Q: The target is a DUF695 domain-containing protein from Eubacteriales, possibly just one domain of it: MSVLDRNVIDFGHEDDDKVTLCISDHIPWDSEILRAHLEVLQDKVNDYLDYIASGQIYEDFGGNGKTPNIKIIFCHKPTKEVEFFLNKIKETVINNEYTFEWIYRPV

The starting minibinder is: SKNRRFFFSPIHNLKYAEFALRQALELAEGDQEDMKRALRAFVRALKESGVSREEIRRIIEEFAREFGVEDISSVLELI

Here is the predicted structure of the unmutated complex.
Amino acid sequence: MSVLDRNVIDFGHEDDDKVTLCISDHIPWDSEILRAHLEVLQDKVNDYLDYIASGQIYEDFGGNGKTPNIKIIFCHKPTKEVEFFLNKIKETVINNEYTFEWIYRPV
Amino acid sequence: SKNRRFFFSPIHNLKYAEFALRQALELAEGDQEDMKRALRAFVRALKESGVSREEIRRIIEEFAREFGVEDISSVLELI
Repeated sequence: MSVLDRNVIDFGHEDDDKVTLCISDHIPWDSEILRAHLEVLQDKVNDYLDYIASGQIYEDFGGNGKTPNIKIIFCHKPTKEVEFFLNKIKETVINNEYTFEWIYRPV
Repeated sequence: SKNRRFFFSPIHNLKYAEFALRQALELAEGDQEDMKRALRAFVRALKESGVSREEIRRIIEEFAREFGVEDISSVLELI
């Protein structure tokens, strides 16, 4: 269960108004693999979008009638370049009328 | 501060699953009931994945100790 695990929702939580699907990203920000890292992250977000759009989220976890939210939890603080990329992903998610956020939690 | 329900996907790699649990417990920000809800959801995922009762208990007790979760009887009952 992590950003490297395609086709699997890592974990999530349901609040009063939202159902949140979390992506766990444990990979250090390394300039030599940055593009590959960002591609994997974008693919994971797209998989979550497909999961939501298909309705599978409600079958598996409930949360009917609540706003879908995608949250990325980073072990390593995003750089300015990474944040620029995350804002592009955010635009895509918001266009589907879902919400999108990221947080830094050193583990 | 939040009345939330946690959920976890079926477990394929225990180390990754424990990492996800750690992140969920961090999100609880010390709220005892939130942490217990996360632990109970994780017990269910471990059971569905065929992890032994002995190993489940060890994992839960270790995480409860690390995060300062008090009175985990409601979590242990699910094992």

How does it sit on the target?

A: None of these binders has been made or tested, so every structure and outcome here is a prediction. The binder's first strand pairs with a target strand, with backbone hydrogen bonds from binder Arg5 to target Glu14 and from binder Phe7 to target Gly12. The binder's first helix lies across target Phe11 and Ile73 and reaches Val107. This is the initial working design, against which a mutation is judged until a better variant replaces it.

Q: What does F6W do in the binder's first strand?

A: F6W is a better predicted binder and becomes the working design. Binder Phe6 rests against target His13, while Trp6 keeps that contact and also reaches target Phe11. The larger ring probably helps by covering both side chains, which are neighbours on one face of the target strand.

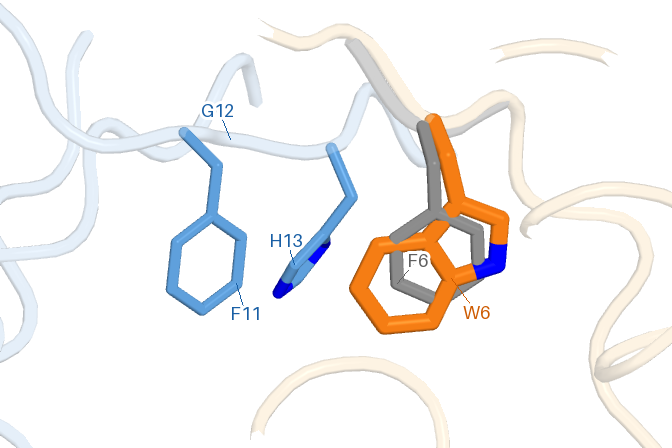
F6W beside target Phe11, Gly12 and His13, with the old side chain in gray, the new one in orange and target residues in blue. Here and below, any dashes link polar atoms that lie close in one sampled model; the description keeps to bonds found in a majority of the models.

Q: What about F7N, one position along?

A: F7N is a far poorer predicted binder, so Phe7 stays. Its ring lies among target Val19, Leu21 and Phe61 and touches the strand from Phe11 to His13. Asn7 keeps the backbone bond to target Gly12 and adds a hydrogen bond to the backbone of Asp60, but packs only against Phe61. A small polar side chain seems unable to replace the ring in these largely hydrophobic surroundings.

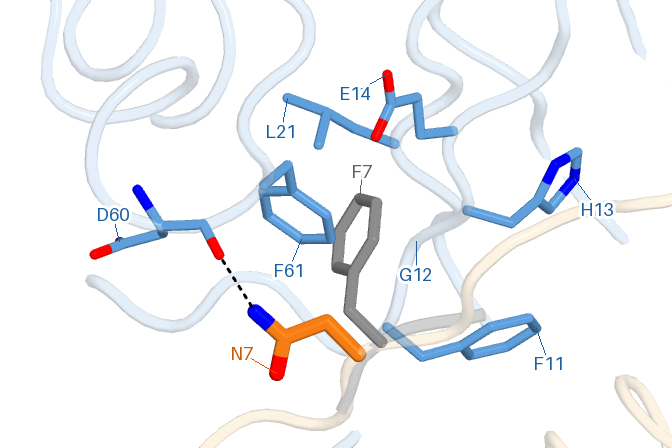
F7N with nearby target residues including Gly12, Leu21, Asp60 and Phe61.

Q: How does E48K fare in the second helix?

A: E48K is neither a better nor a poorer predicted binder, and it is not kept. Binder position 48 has no lasting contact with the target as glutamate or lysine, which may be why reversing its charge matters so little.

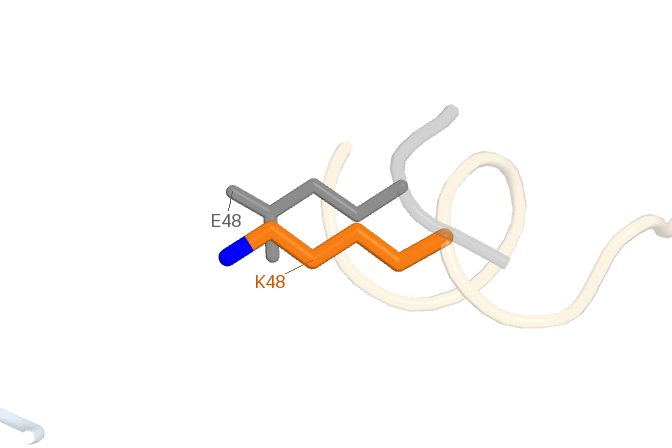
E48K, with no target residue close enough to be drawn.

Q: And E26Q, in the first helix?

A: With E26Q, predicted binding is about the same, so Glu26 remains. Binder Glu26 has no consistent partner here, whereas Gln26 forms a hydrogen bond to the backbone of target Pro106. A bond so near the end of the target chain may be too exposed or mobile to add much.

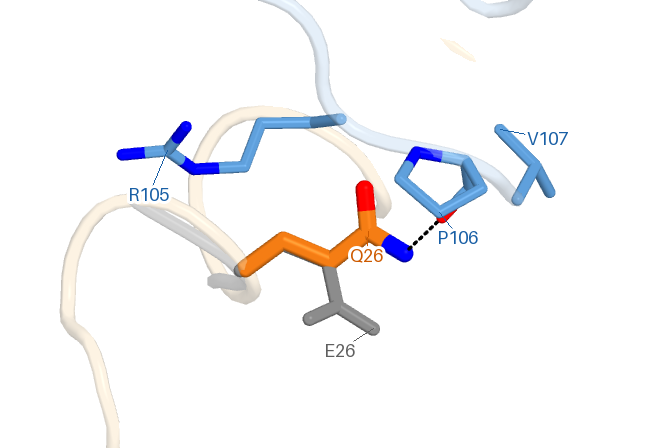
E26Q near target Arg105, Pro106 and Val107.

Q: What happens with L27F?

A: The result is a much poorer predicted binder, and Leu27 is retained. In the working design this helix residue touches target Phe11, but Phe27 lies against target Lys71 and Ile103 instead. Binder Trp6 also loses Phe11, although binder Arg4 gains a salt bridge to target Asp15 and binder Ser9 gains hydrogen bonding to target Asp10. The bulkier ring may shift the binder enough to spoil the fit around Phe11.

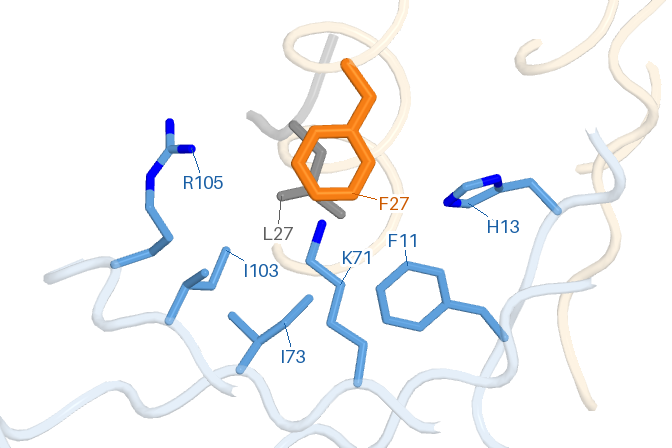
L27F with target residues including Phe11, Lys71, Ile73 and Ile103.

Q: Back on the strand, how does F7V compare?

A: F7V makes a far poorer predicted binder and is set aside. Val7 preserves the backbone bond to target Gly12 and the contact with Phe61, but no longer reaches Val19 or Leu21. Binder Arg5 also loses its salt bridge to target Glu14. Valine is hydrophobic and suits strands, so this trial and F7N together suggest that the position needs the size and reach of the ring.

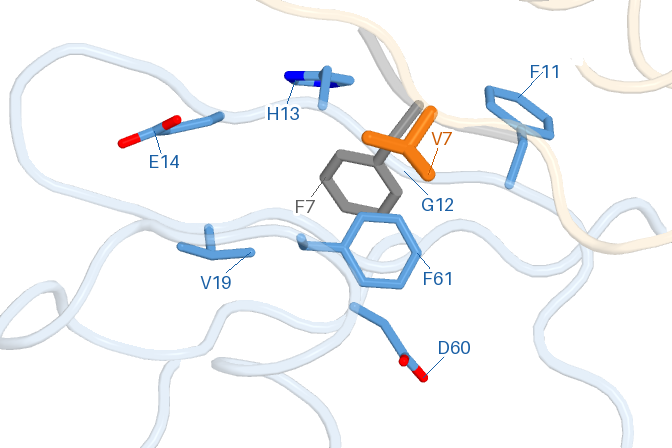
F7V with target residues including Gly12, Glu14, Val19 and Phe61.

Q: What does R4Q do, in the loop before that strand?

A: R4Q is a poorer predicted binder, so Arg4 stays. Binder Arg4 leans on target His13 and sits near the like charge of target Lys71. Gln4 removes that repulsion, still touches His13 and adds a hydrogen bond to it. These changes look favorable, so the contacts do not explain the result.

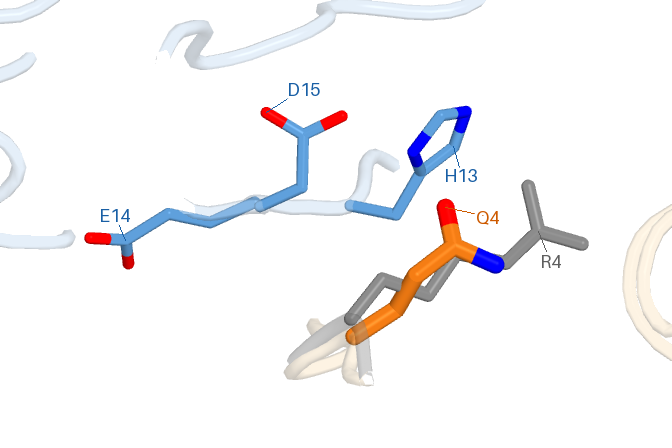
R4Q beside target His13, Glu14 and Asp15.

Q: How about Y16L in the first helix?

A: Y16L is a comparable predicted binder, and the working design keeps Tyr16. Both side chains touch target Met1, so the aromatic ring and its hydroxyl appear dispensable for that contact. Binder Leu27 loses touch with target Phe11, at no evident cost.

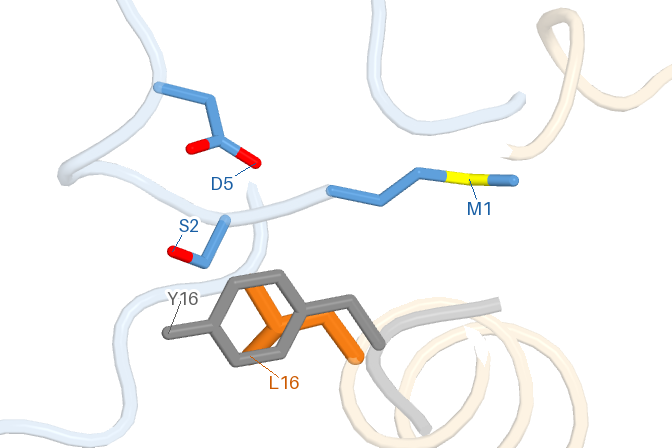
Y16L near target Met1, Ser2 and Asp5.

Q: And A24F, further along the helix?

A: A24F is a far poorer predicted binder and is not carried forward. Binder Ala24 sits directly against target Phe11. With Phe24 the binder cannot be placed reliably, so there are no new contacts to interpret. A plausible inference is that the space fits a methyl group and cannot take a ring.

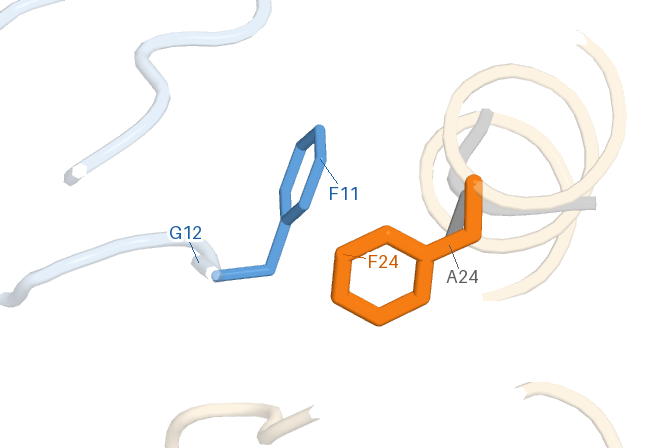
A24F with target Phe11 and Gly12.

Q: What comes of W6T?

A: It gives a much poorer predicted binder, leaving Trp6 in place. Where the tryptophan covers target Phe11 and His13, Thr6 only grazes Gly12 and His13. Binder Gln23 also loses contact with target Ser24, while binder Arg4 gains a salt bridge to target Asp15. The order of tryptophan, then phenylalanine, then threonine suggests that broad aromatic surface matters here.

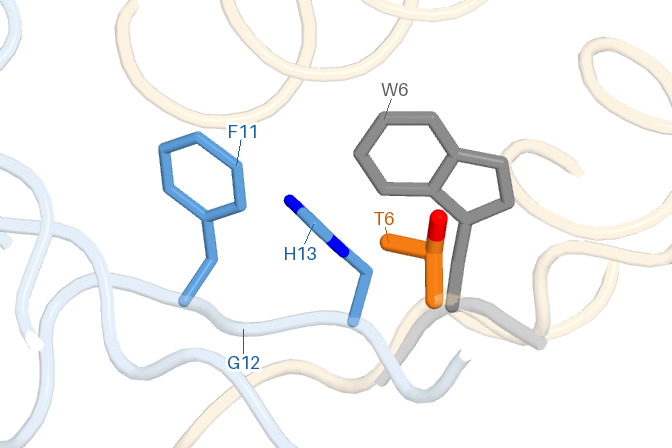
W6T beside target Phe11, Gly12 and His13.

Q: What about S9G, in the loop after the strand?

A: S9G is a far better predicted binder and joins F6W in the working design. Binder Ser9 forms a hydrogen bond to the backbone of target Ile9, whereas Gly9 pairs backbone to backbone with target Ile9 and Asp10. Glycine's flexibility may let the strand pairing extend into the loop.

Other contacts shift too. Binder Pro10 meets target Val8, binder Gln23 bonds to the backbone of target Ile73, and binder Tyr16 trades target Met1 for His26. Binder Phe19 and Leu27 lose touch with target Ser24 and Phe11, respectively.

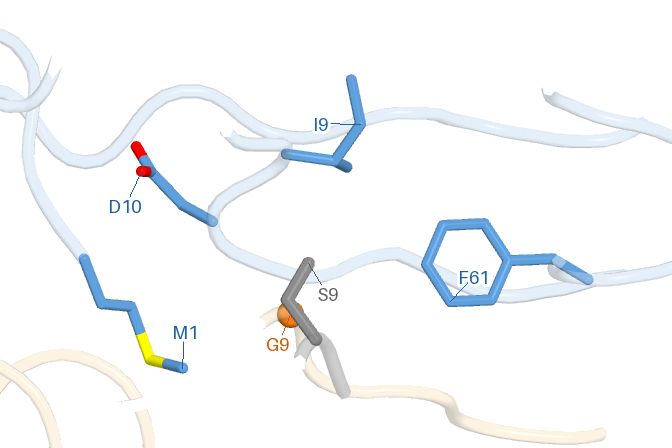
S9G with target Met1, Ile9, Asp10 and Phe61.

Q: How does Y16L behave with Gly9 present?

A: Predicted binding is again about level, and Tyr16 stays. The tyrosine now touches target Ser2 and His26, while Leu16 touches only His26. Either side chain seems adequate in both settings.

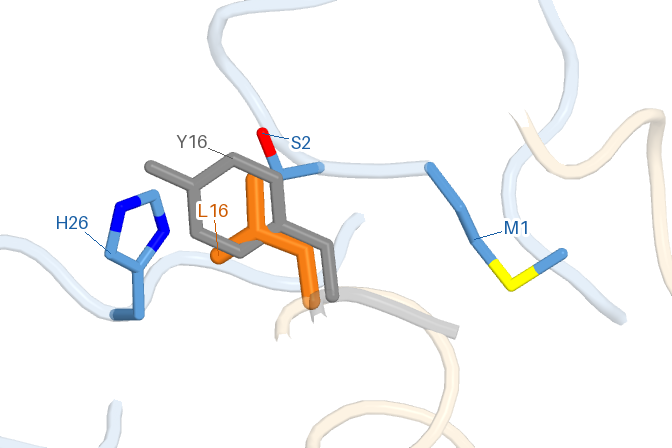
Y16L near target Met1, Ser2 and His26.

Q: And E26Q on this working design?

A: E26Q is a similar predicted binder and is not adopted. Binder Glu26 now rests against target Val107, while Gln26 merely brushes Arg105 and Pro106. Neither trial of this mutation suggests a preference between the acid and the amide.

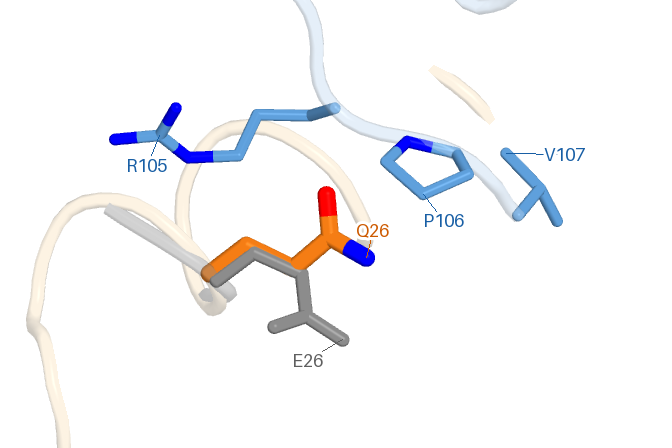
E26Q beside target Arg105, Pro106 and Val107.

Q: What does E48K do in this setting?

A: It leaves predicted binding essentially unchanged, so Glu48 is kept. As before, neither side chain at this binder position engages the target steadily.

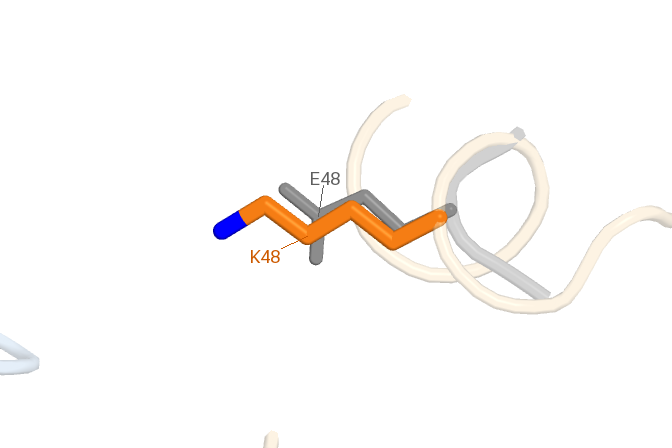
E48K on the binder, with no target residue near enough to show.

Q: How does F19I fare in the first helix?

A: F19I is a better predicted binder and enters the working design. Binder Phe19 lies against target His26, Cys75 and Val107, while Ile19 makes only glancing contact with Ser24, His26 and Cys75. Reduced contact does not itself explain the gain. The smaller side chain might let the helix settle more comfortably, but that is conjecture.

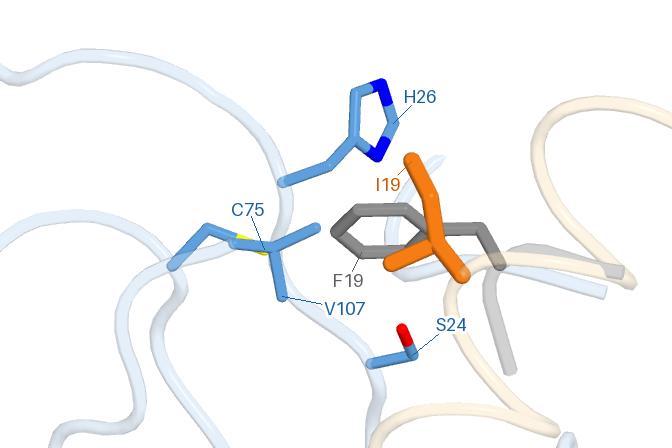
F19I with target Ser24, His26, Cys75 and Val107.

Q: What about Q23M, one helical turn away?

A: Q23M is about as good a predicted binder, and Gln23 remains. The glutamine forms hydrogen bonds to target Ser24 and the backbone of Ile73, and also rests against Ile73. Met23 gives up those bonds and nestles among target Phe11, Ser24, Ile73 and Val107, while binder Ile19 gains firmer contact with target His26. The added packing may roughly offset the lost bonds.

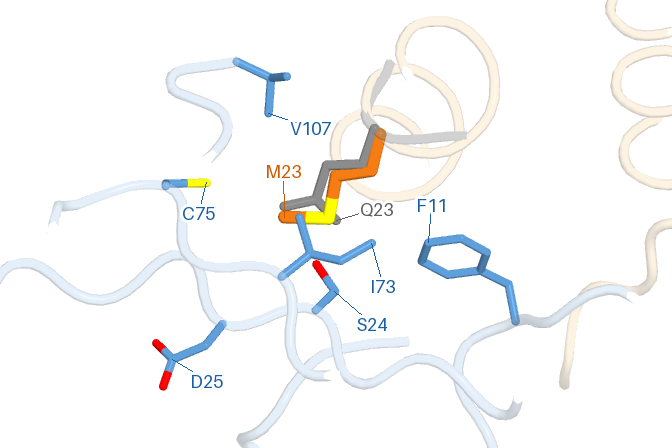
Q23M with target residues including Phe11, Ser24, Ile73 and Val107.

Q: Which design ranks best overall?

A: The design carrying F6W, S9G and F19I. It is a far better predicted binder than the start, and its interface is modelled with confidence.

Its sequence is: SKNRRWFFGPIHNLKYAEIALRQALELAEGDQEDMKRALRAFVRALKESGVSREEIRRIIEEFAREFGVEDISSVLELI

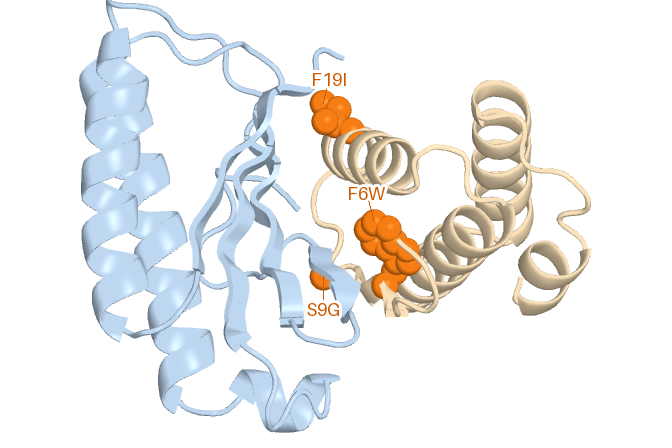
The whole final complex, with the target in pale blue, the binder in pale orange and the side chains that differ from the start as orange spheres.

Q: What does this target want from a binder?

A: The predictions favor a binder that pairs with the target's strand, with binder Arg5, Phe7 and Gly9 bonding to the backbones of target Glu14, Gly12 and Asp10. They favor large aromatics along that stretch: tryptophan at position 6 over target Phe11 and His13, and phenylalanine at 7 against target Leu21 and Phe61. In the flanking loops, glycine is strongly preferred to serine at 9, and arginine does better than glutamine at 4.

On the binder's first helix, they favor a small alanine at 24 against target Phe11 and isoleucine over phenylalanine at 19. Position 23 accepts either glutamine's hydrogen bonds or methionine's packing, and the mutations tried at 16, 26 and the second helix's 48 make little difference. The predictions weigh most heavily against small side chains at binder positions 6 and 7, and against phenylalanine at 24 or 27.